# Mutational analysis of a minibinder against the propane 2-monooxygenase effector

The target was the effector component of propane 2-monooxygenase from *Rhodococcus jostii*. The site comprised its N-terminal strand, several further strands and loops, and a short stretch of helix.

Target sequence: MSMQFGSSTEFSNMCGVTLMNTPIGRVVAEVMGAKDGVELTEYPSMIRVDGQRLLDFDYEELTDALGQEFDGSIFEEISSTHYGRMVHLDEKTLLFASPEDAAEYIGFDLTAQ

Starting 77-residue binder: SKVEPKIKSIEAKKYKGDNPIFLNVKYEDEEGIELPFDIDIDFLDGPEEVKDLEELVKRNLDKILKFVEKKAKLILQ

Computed backbone of the complex, before any changes:
């Protein structure tokens, strides 16, 4: 084993998603990166978006920034993997650091996610 | 300049409550391109009561590498 492993002794309050580094993905990253507590990390093929507690991918805001319709189907196309609990609504995708906060939107069956 | 594809690092993130644990994986492909991935620990094989996350990750390193290699190939096509 030549890789480095780490594990924090404290619970995380972060969530994040890795986006394709494409014109659409760059617009999403730019919109989110302008928000408080959001950090962007650019890789050649991907852009990492990390937030504290909640990332709110609002489709109306993204549509306005992109200049064309942005919806959940497009979000799924440009995202790869994520950490945190993701909730897909009609008008936005929410990514929570805490499963408890996501329960409000998912309802009873959190264990099915 | 080709290198052996490898996992450079894994960081486990834990959450309060009814917690998934996520592994933040930094992968380097054969051309030296670094890619970040996240894996829900529930995809790994092992006893439910494994107390040492590092040991669980080490037991599953081949599975993790295969997963991120597949993801990286799709992204870099």
């Amino acid at each position: 084993m030549s890789m480095q492993f780490g594990s924090s002794t404290e619970f995380s309050n972060m969530c994040g998603v890795t986006l394709m580094n494409t014109p659409i993905g760059r617009v999403v990253a730019e919109v989110m990166g302008a928000k408080d507590g959001v950090e962007l990390t650019e890789y050649p093929s991907m852009i990492r978006v990390d937030g504290q507690r909640l990332l709110d991918f609002d489709y109306e805001e993204l549509t306005d920034a992109l200049g064309q319709e942005f919806d959940g189907s497009i979000f799924e196309e440009i995202s790869s993997t994520h950490y945190g609990r993701m909730v897909h609504l009609d008008e936005k995708t929410l990514l929570f650091a805490s499963p408890e906060d996501a329960a409000e939107y998912i309802g009873f069956d959190l264990t099915a996610q | 300049s080709k290198v052996e594809p490898k996992i450079k690092s894994i960081e486990a993130k834990k959450y309060k409550g009814d917690n998934p644990i996520f592994l933040n994986v930094k992968y380097e492909d054969e051309e030296g391109i670094e890619l970040p991935f996240d894996i829900d620990i529930d995809f790994l094989d092992g006893p439910e009561e494994v107390k040492d996350l590092e040991e669980l990750v080490k037991r599953n390193l081949d599975k993790i590498l295969k997963f991120v290699e597949k993801k990286a190939k799709l992204i870099l096509q």

All structures and binding outcomes came from prediction, not measurement. Each design was made from and compared with the parent, the best design so far, and mutations were carried forward only where stated. Mutations always refer to the binder.

## K16L+L61E

Binder loop residue K16 lay against target F11, and helical L61 against target M1 and M3. The design with K16L+L61E probably worsened predicted binding. L16 moved to target T9, E61 kept only M3, and hydrogen bonds to the backbone of target S12 and M14 disappeared. A charge beside methionines may have been unfavorable, although the mutations were not separated.

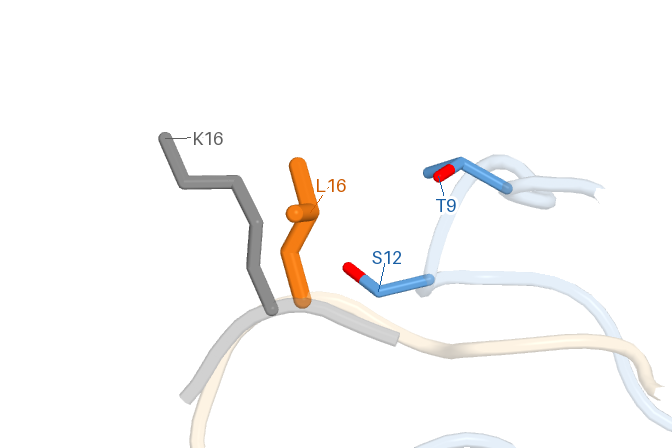
K16L near target T9 and S12, with the parent overlaid on the new pose (old side chain gray, new orange, target blue). Each close-up shows one of several predicted models, with close polar atoms joined by dashes; some don't hold up in repeat predictions, and the text doesn't count them.

## K8N+E11H

In the binder's first strand, K8 paired through its backbone with target Q4, while E11 grazed target G6. When K8N+E11H was introduced, the modelled complex was tighter, and this design became the parent. N8 kept the pairing, and H11 contacted target G6, S7 and F11 and hydrogen-bonded to S8. The ring may have reinforced the paired strands, though either mutation could have contributed.

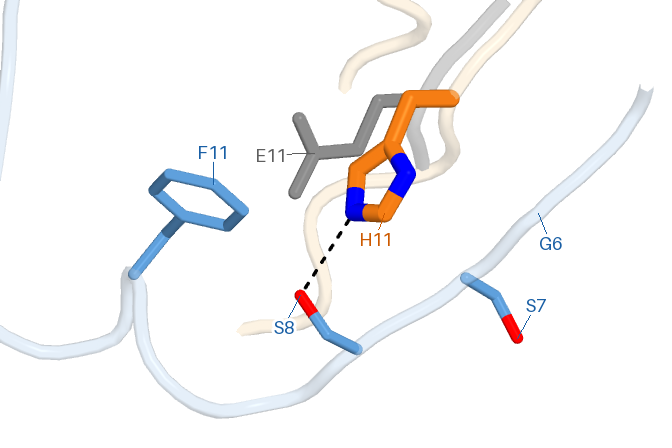
E11H with target G6, S7, S8 and F11.

## I75E+L76N

Near the binder helix's end, I75 touched target S45, M46 and S80, and L76 brushed S45. Introducing I75E+L76N improved predicted binding, and both were kept. E75 only skimmed target M20 and S45, and N76 had no stable partner, but binder P36 gained a backbone hydrogen bond to target T18. Polar residues may have let this edge settle better.

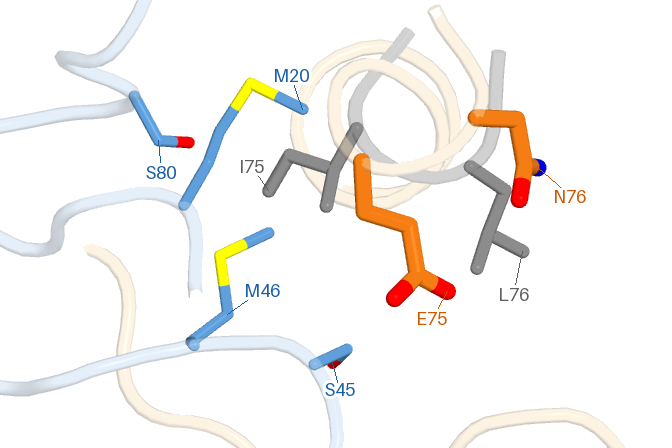
I75E+L76N with target M20, S45, M46 and S80.

## V57L+L61W

Binder helix residues V57 and L61 rested on target F5 and M3, respectively. The V57L+L61W design was predicted to bind far more weakly. Both positions kept their partners, but the pose shifted, and binder residues 7 to 9 lost contacts with target M3 and Q4. The added bulk probably pried the strands apart.

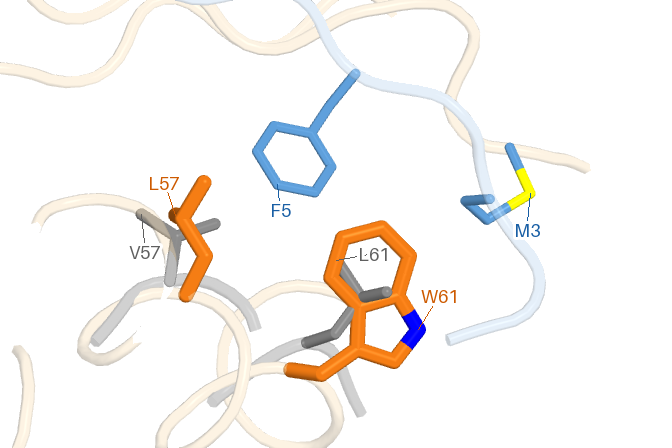
V57L+L61W near target M3 and F5, with the parent overlaid on the new pose.

## K16L

Binder K16 still leaned on target F11. When K16L was introduced alone, predicted binding was essentially no different. Leucine again reached target T9, suggesting an adaptable loop. This made L61E the likelier liability in the earlier pair, although the parents differed.

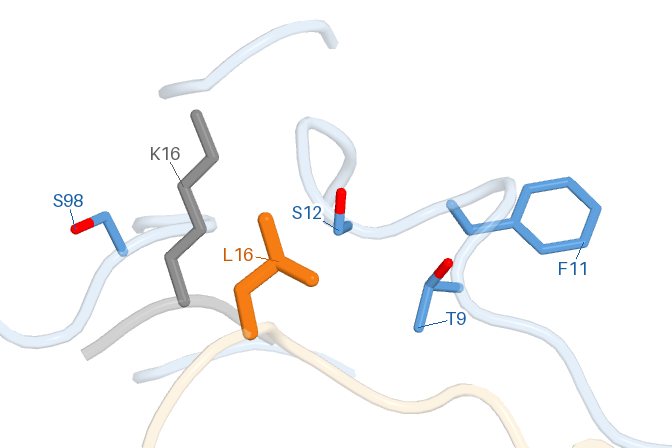
K16L with target T9, F11, S12 and S98.

## H11I

Binder H11 lay along target G6 and S7 and hydrogen-bonded to S8. Introducing H11I brought a steep decline in predicted binding. The binder could not be placed reliably. A branched side chain unable to form hydrogen bonds may fit this serine-rich stretch poorly.

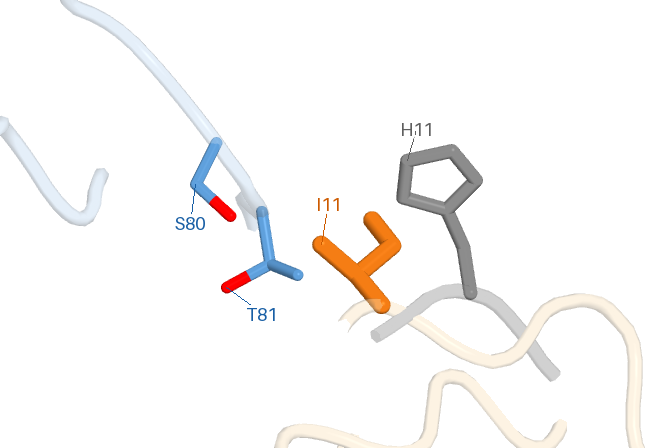
H11I near target S80 and T81, with the parent overlaid on the new pose.

## P36G

In the binder's third strand, P36 touched target Y43 and R48, and its backbone bonded to target T18. The P36G design was expected to bind much worse. No dependable pose emerged. Glycine removed both the ring's packing surface and its backbone restraint, and either loss could have mattered.

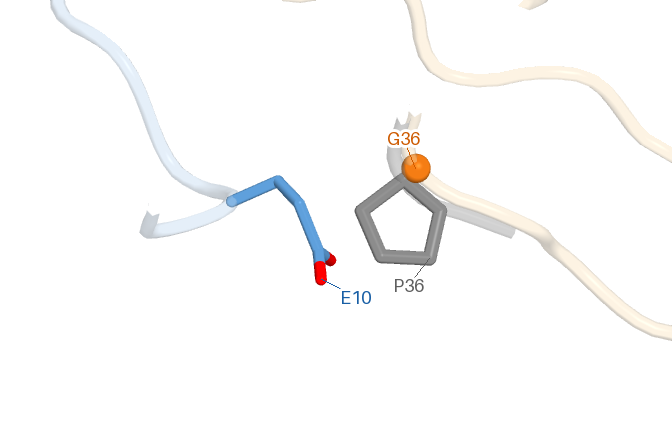
P36G near target E10, with the parent overlaid on the new pose.

## D38N

On the same strand, binder D38 formed a salt bridge with target R48, a backbone hydrogen bond with T81, and contacts with H82 and Y83. When D38N was introduced, the modelled complex was far weaker. Asparagine kept all these partners but offered R48 only a hydrogen bond. Because the shapes are so similar, lost charge was the likely cause.

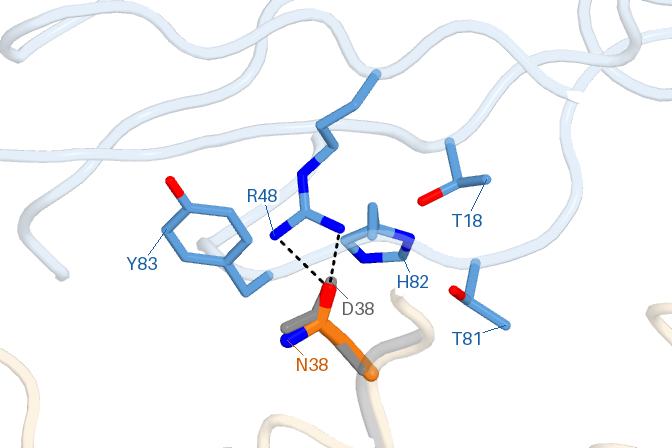
D38N with target T18, R48, T81, H82 and Y83.

## N8K

Binder N8 shared a backbone hydrogen bond with target Q4. Restoring lysine with N8K produced a decline in predicted binding. That bond survived, but distant contacts with target A97 and P99 were lost, and binder K16 and D18 approached like charges on the target. Local contacts did not explain the result, which nonetheless suggested that K8N had contributed earlier.

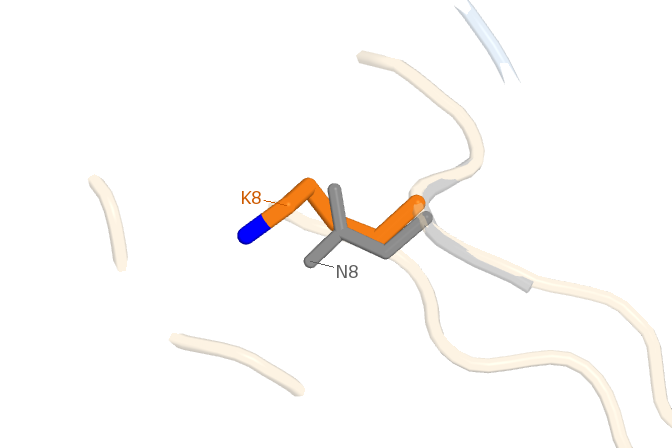
N8K, with no target residue close enough to draw.

## P36N+D38Y

Binder P36 and D38 both engaged target R48, through packing and charge respectively. The P36N+D38Y design had far worse predicted binding. Its placement was uncertain, consistent with removing two side chains that had each been sensitive to mutation alone.

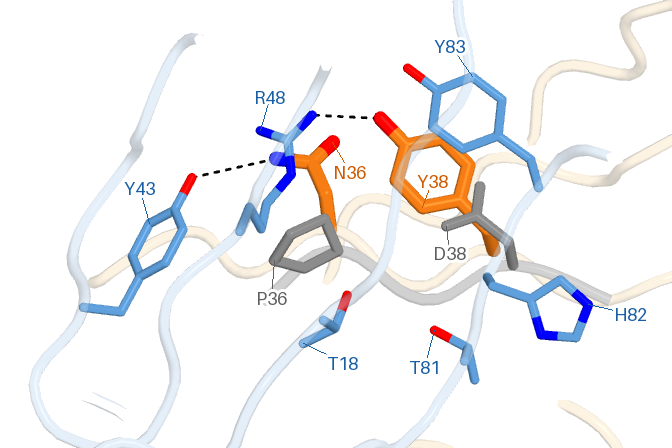
P36N+D38Y with target T18, Y43, R48, T81, H82 and Y83.

## V57I+K71F

On the binder helix, V57 met target F5, while K71 touched target T81 and made a backbone hydrogen bond with S80. When V57I+K71F was introduced, the computed complex was much weaker. I57 retained F5, and F71 lay on S80 and T81 without that bond. Binder I10 also lost target F5, so disruption at either site was plausible.

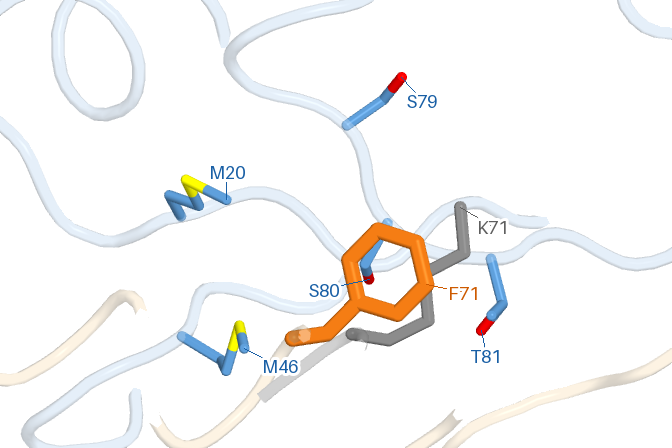
K71F with target M20, M46, S79, S80 and T81.

## N8L+A12L

Binder N8 paired with target Q4, while A12 paired with target G6 and S8 and nestled against F5 and S7. Introducing N8L+A12L lowered predicted binding. L8 lost its backbone bond, and L12 kept only the one to G6. Leucine may have been too large for alanine's space, though this design did not isolate that effect.

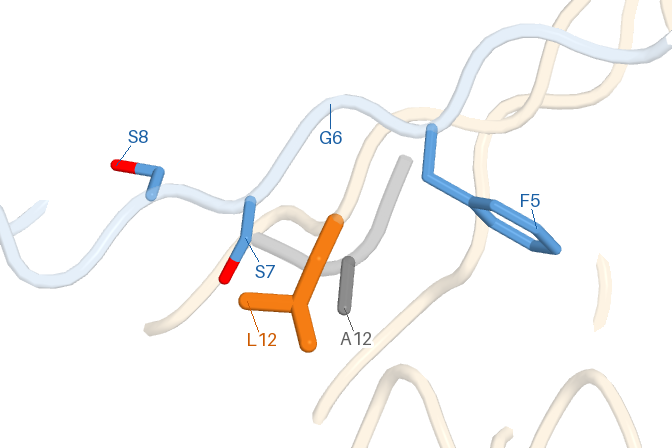
A12L with target F5, G6, S7 and S8.

## D18M+D38L

Binder loop residue D18 had no lasting target contact, whereas D38 held the salt bridge to target R48. The D18M+D38L design was predicted to bind far worse. No reliable arrangement was found. Leucine cannot balance arginine's charge, so position 38 was the likelier cause, in line with D38N.

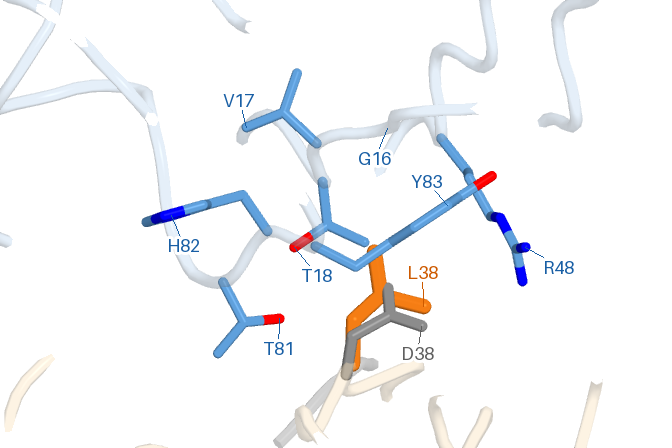
D38L with target residues including T18, R48, H82 and Y83.

## N19Y+F22W

In the binder's second strand, N19 lacked a steady partner, and F22 sat against target Y83 and G84. When N19Y+F22W was introduced, the predicted complex was far weaker. Its geometry remained unresolved. Tryptophan may have overfilled the space beside G84, but an effect of N19Y could not be excluded.

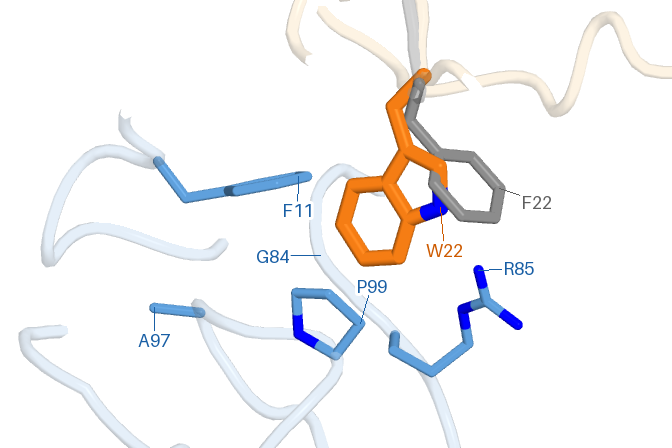
F22W near target F11, G84, R85, A97 and P99, with the parent overlaid on the new pose.

## D18E

Binder D18 made no persistent contact with the target. Introducing D18E gave an improvement in predicted binding, and this design became the parent. Glutamate kept the charge and added reach, yet it also found no steady partner, so the contacts left the gain unexplained.

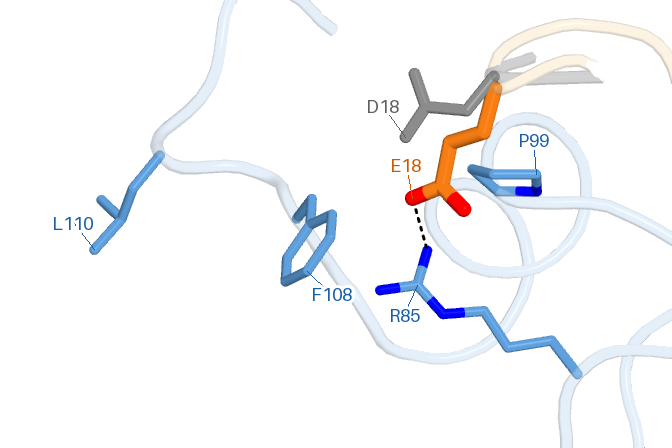
D18E with target R85, P99, F108 and L110.

## E75Y

In this parent, binder E75 rested on target M20 and M46. The E75Y design worsened predicted binding. Tyrosine kept both methionines, reached target S80 and hydrogen-bonded to the S79 backbone. These added contacts did not explain the decline, although this edge may prefer a flexible, charged residue.

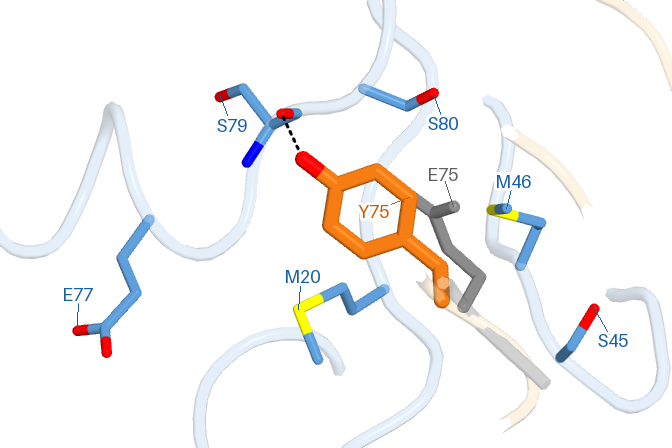
E75Y with target residues including M20, M46, S79 and S80.

## H11F+E75Y

Binder H11 touched target G6 and S7, and E75 touched target M20 and M46. When H11F+E75Y was introduced, the modelled complex was weaker. The phenylalanine added target S8 and the tyrosine repeated its previous contacts, while binder P36 lost its bond to target T18. E75Y alone could have accounted for the decline, so a flat ring at position 11 seemed better tolerated than isoleucine.

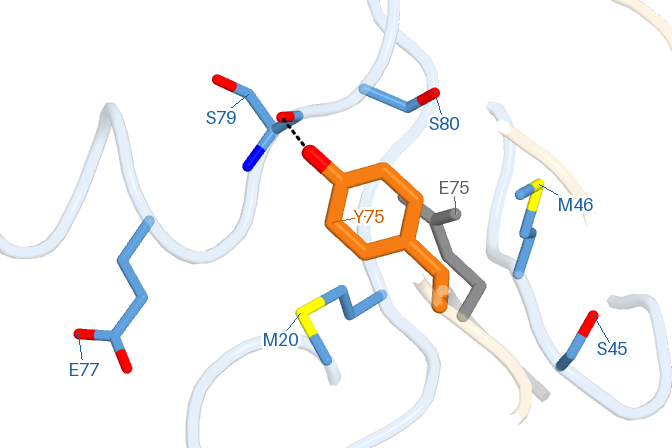
E75Y in the double mutant, with target residues including M20, M46, S79 and S80.

## N24W

Binder N24, in the second strand, made only glancing contact with target R48. Introducing N24W caused a large drop in predicted binding. No trustworthy pose resulted. The bulky indole may have crowded R48, the partner of binder D38.

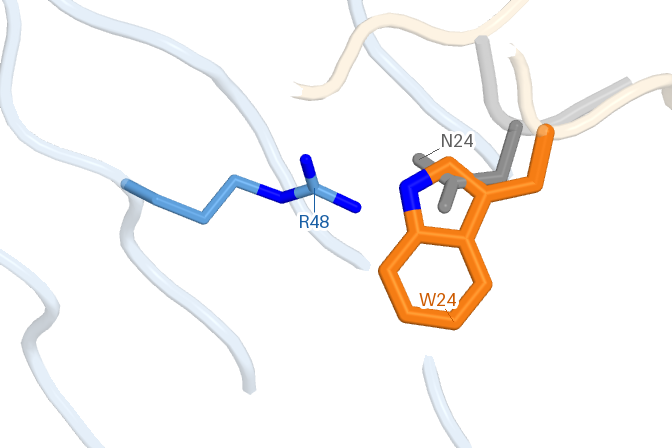
N24W near target R48, with the parent overlaid on the new pose.

## N8L

Binder N8 remained paired with target Q4. On its own, N8L left predicted binding about the same. Leucine preserved the backbone bond, suggesting that asparagine was not essential and that A12L had driven the earlier loss, albeit in a different parent.

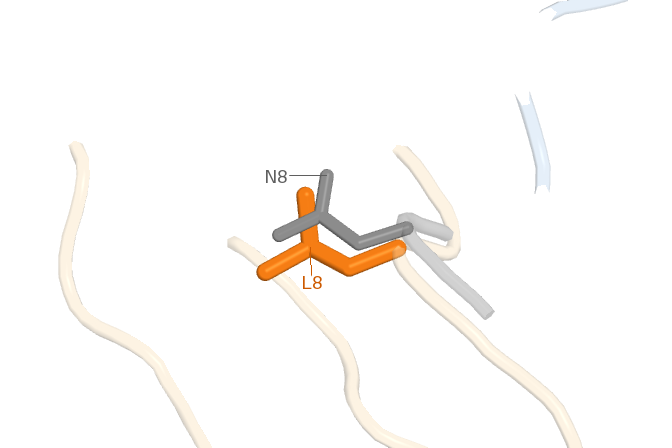
N8L, with no target residue near enough to show.

## K8N+E11H+D18E+I75E+L76N

The best design carried these five mutations. Its predicted binding was far better than that of the starting design, and its interface was modelled with moderate confidence.

Final sequence: SKVEPKINSIHAKKYKGENPIFLNVKYEDEEGIELPFDIDIDFLDGPEEVKDLEELVKRNLDKILKFVEKKAKLENQ

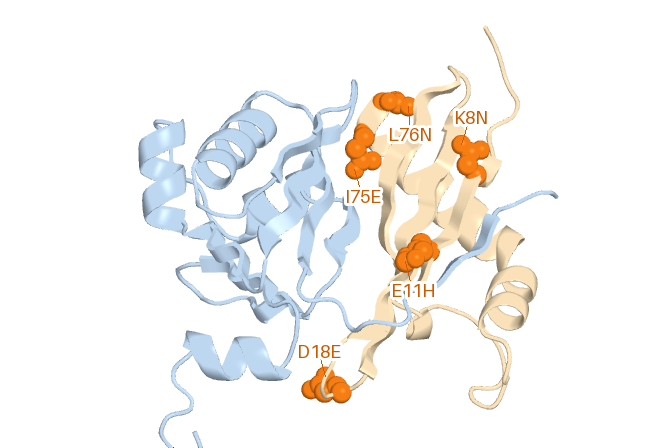
The final complex, with the target pale blue, the binder pale orange and the mutated side chains as orange spheres.

## What the target wants from a binder

The predictions favored a first strand whose backbone paired with target Q4, G6, S8 and S12 through binder positions 8, 10, 12 and 14. Asparagine or leucine suited position 8 better than lysine. Histidine suited position 11 far better than isoleucine, and position 12 probably needed to stay small.

The other favored anchor centered on target R48, with a rigid proline at binder position 36 and a negatively charged aspartate at 38. Every design altering either was predicted to bind far worse. Moderately sized hydrophobic residues completed the interface: binder I10, V57 and L61 covered target M3 and F5, and binder F22 covered target Y83 and G84.

At the periphery, the predictions favored glutamate at binder position 18 and a polar helix end with E75 and N76. They disfavored tryptophan at 24 and tyrosine at 75, despite the latter's extra contacts. Larger aromatics at 22, 61 and 71 also appeared best avoided, although each was tested only alongside another mutation.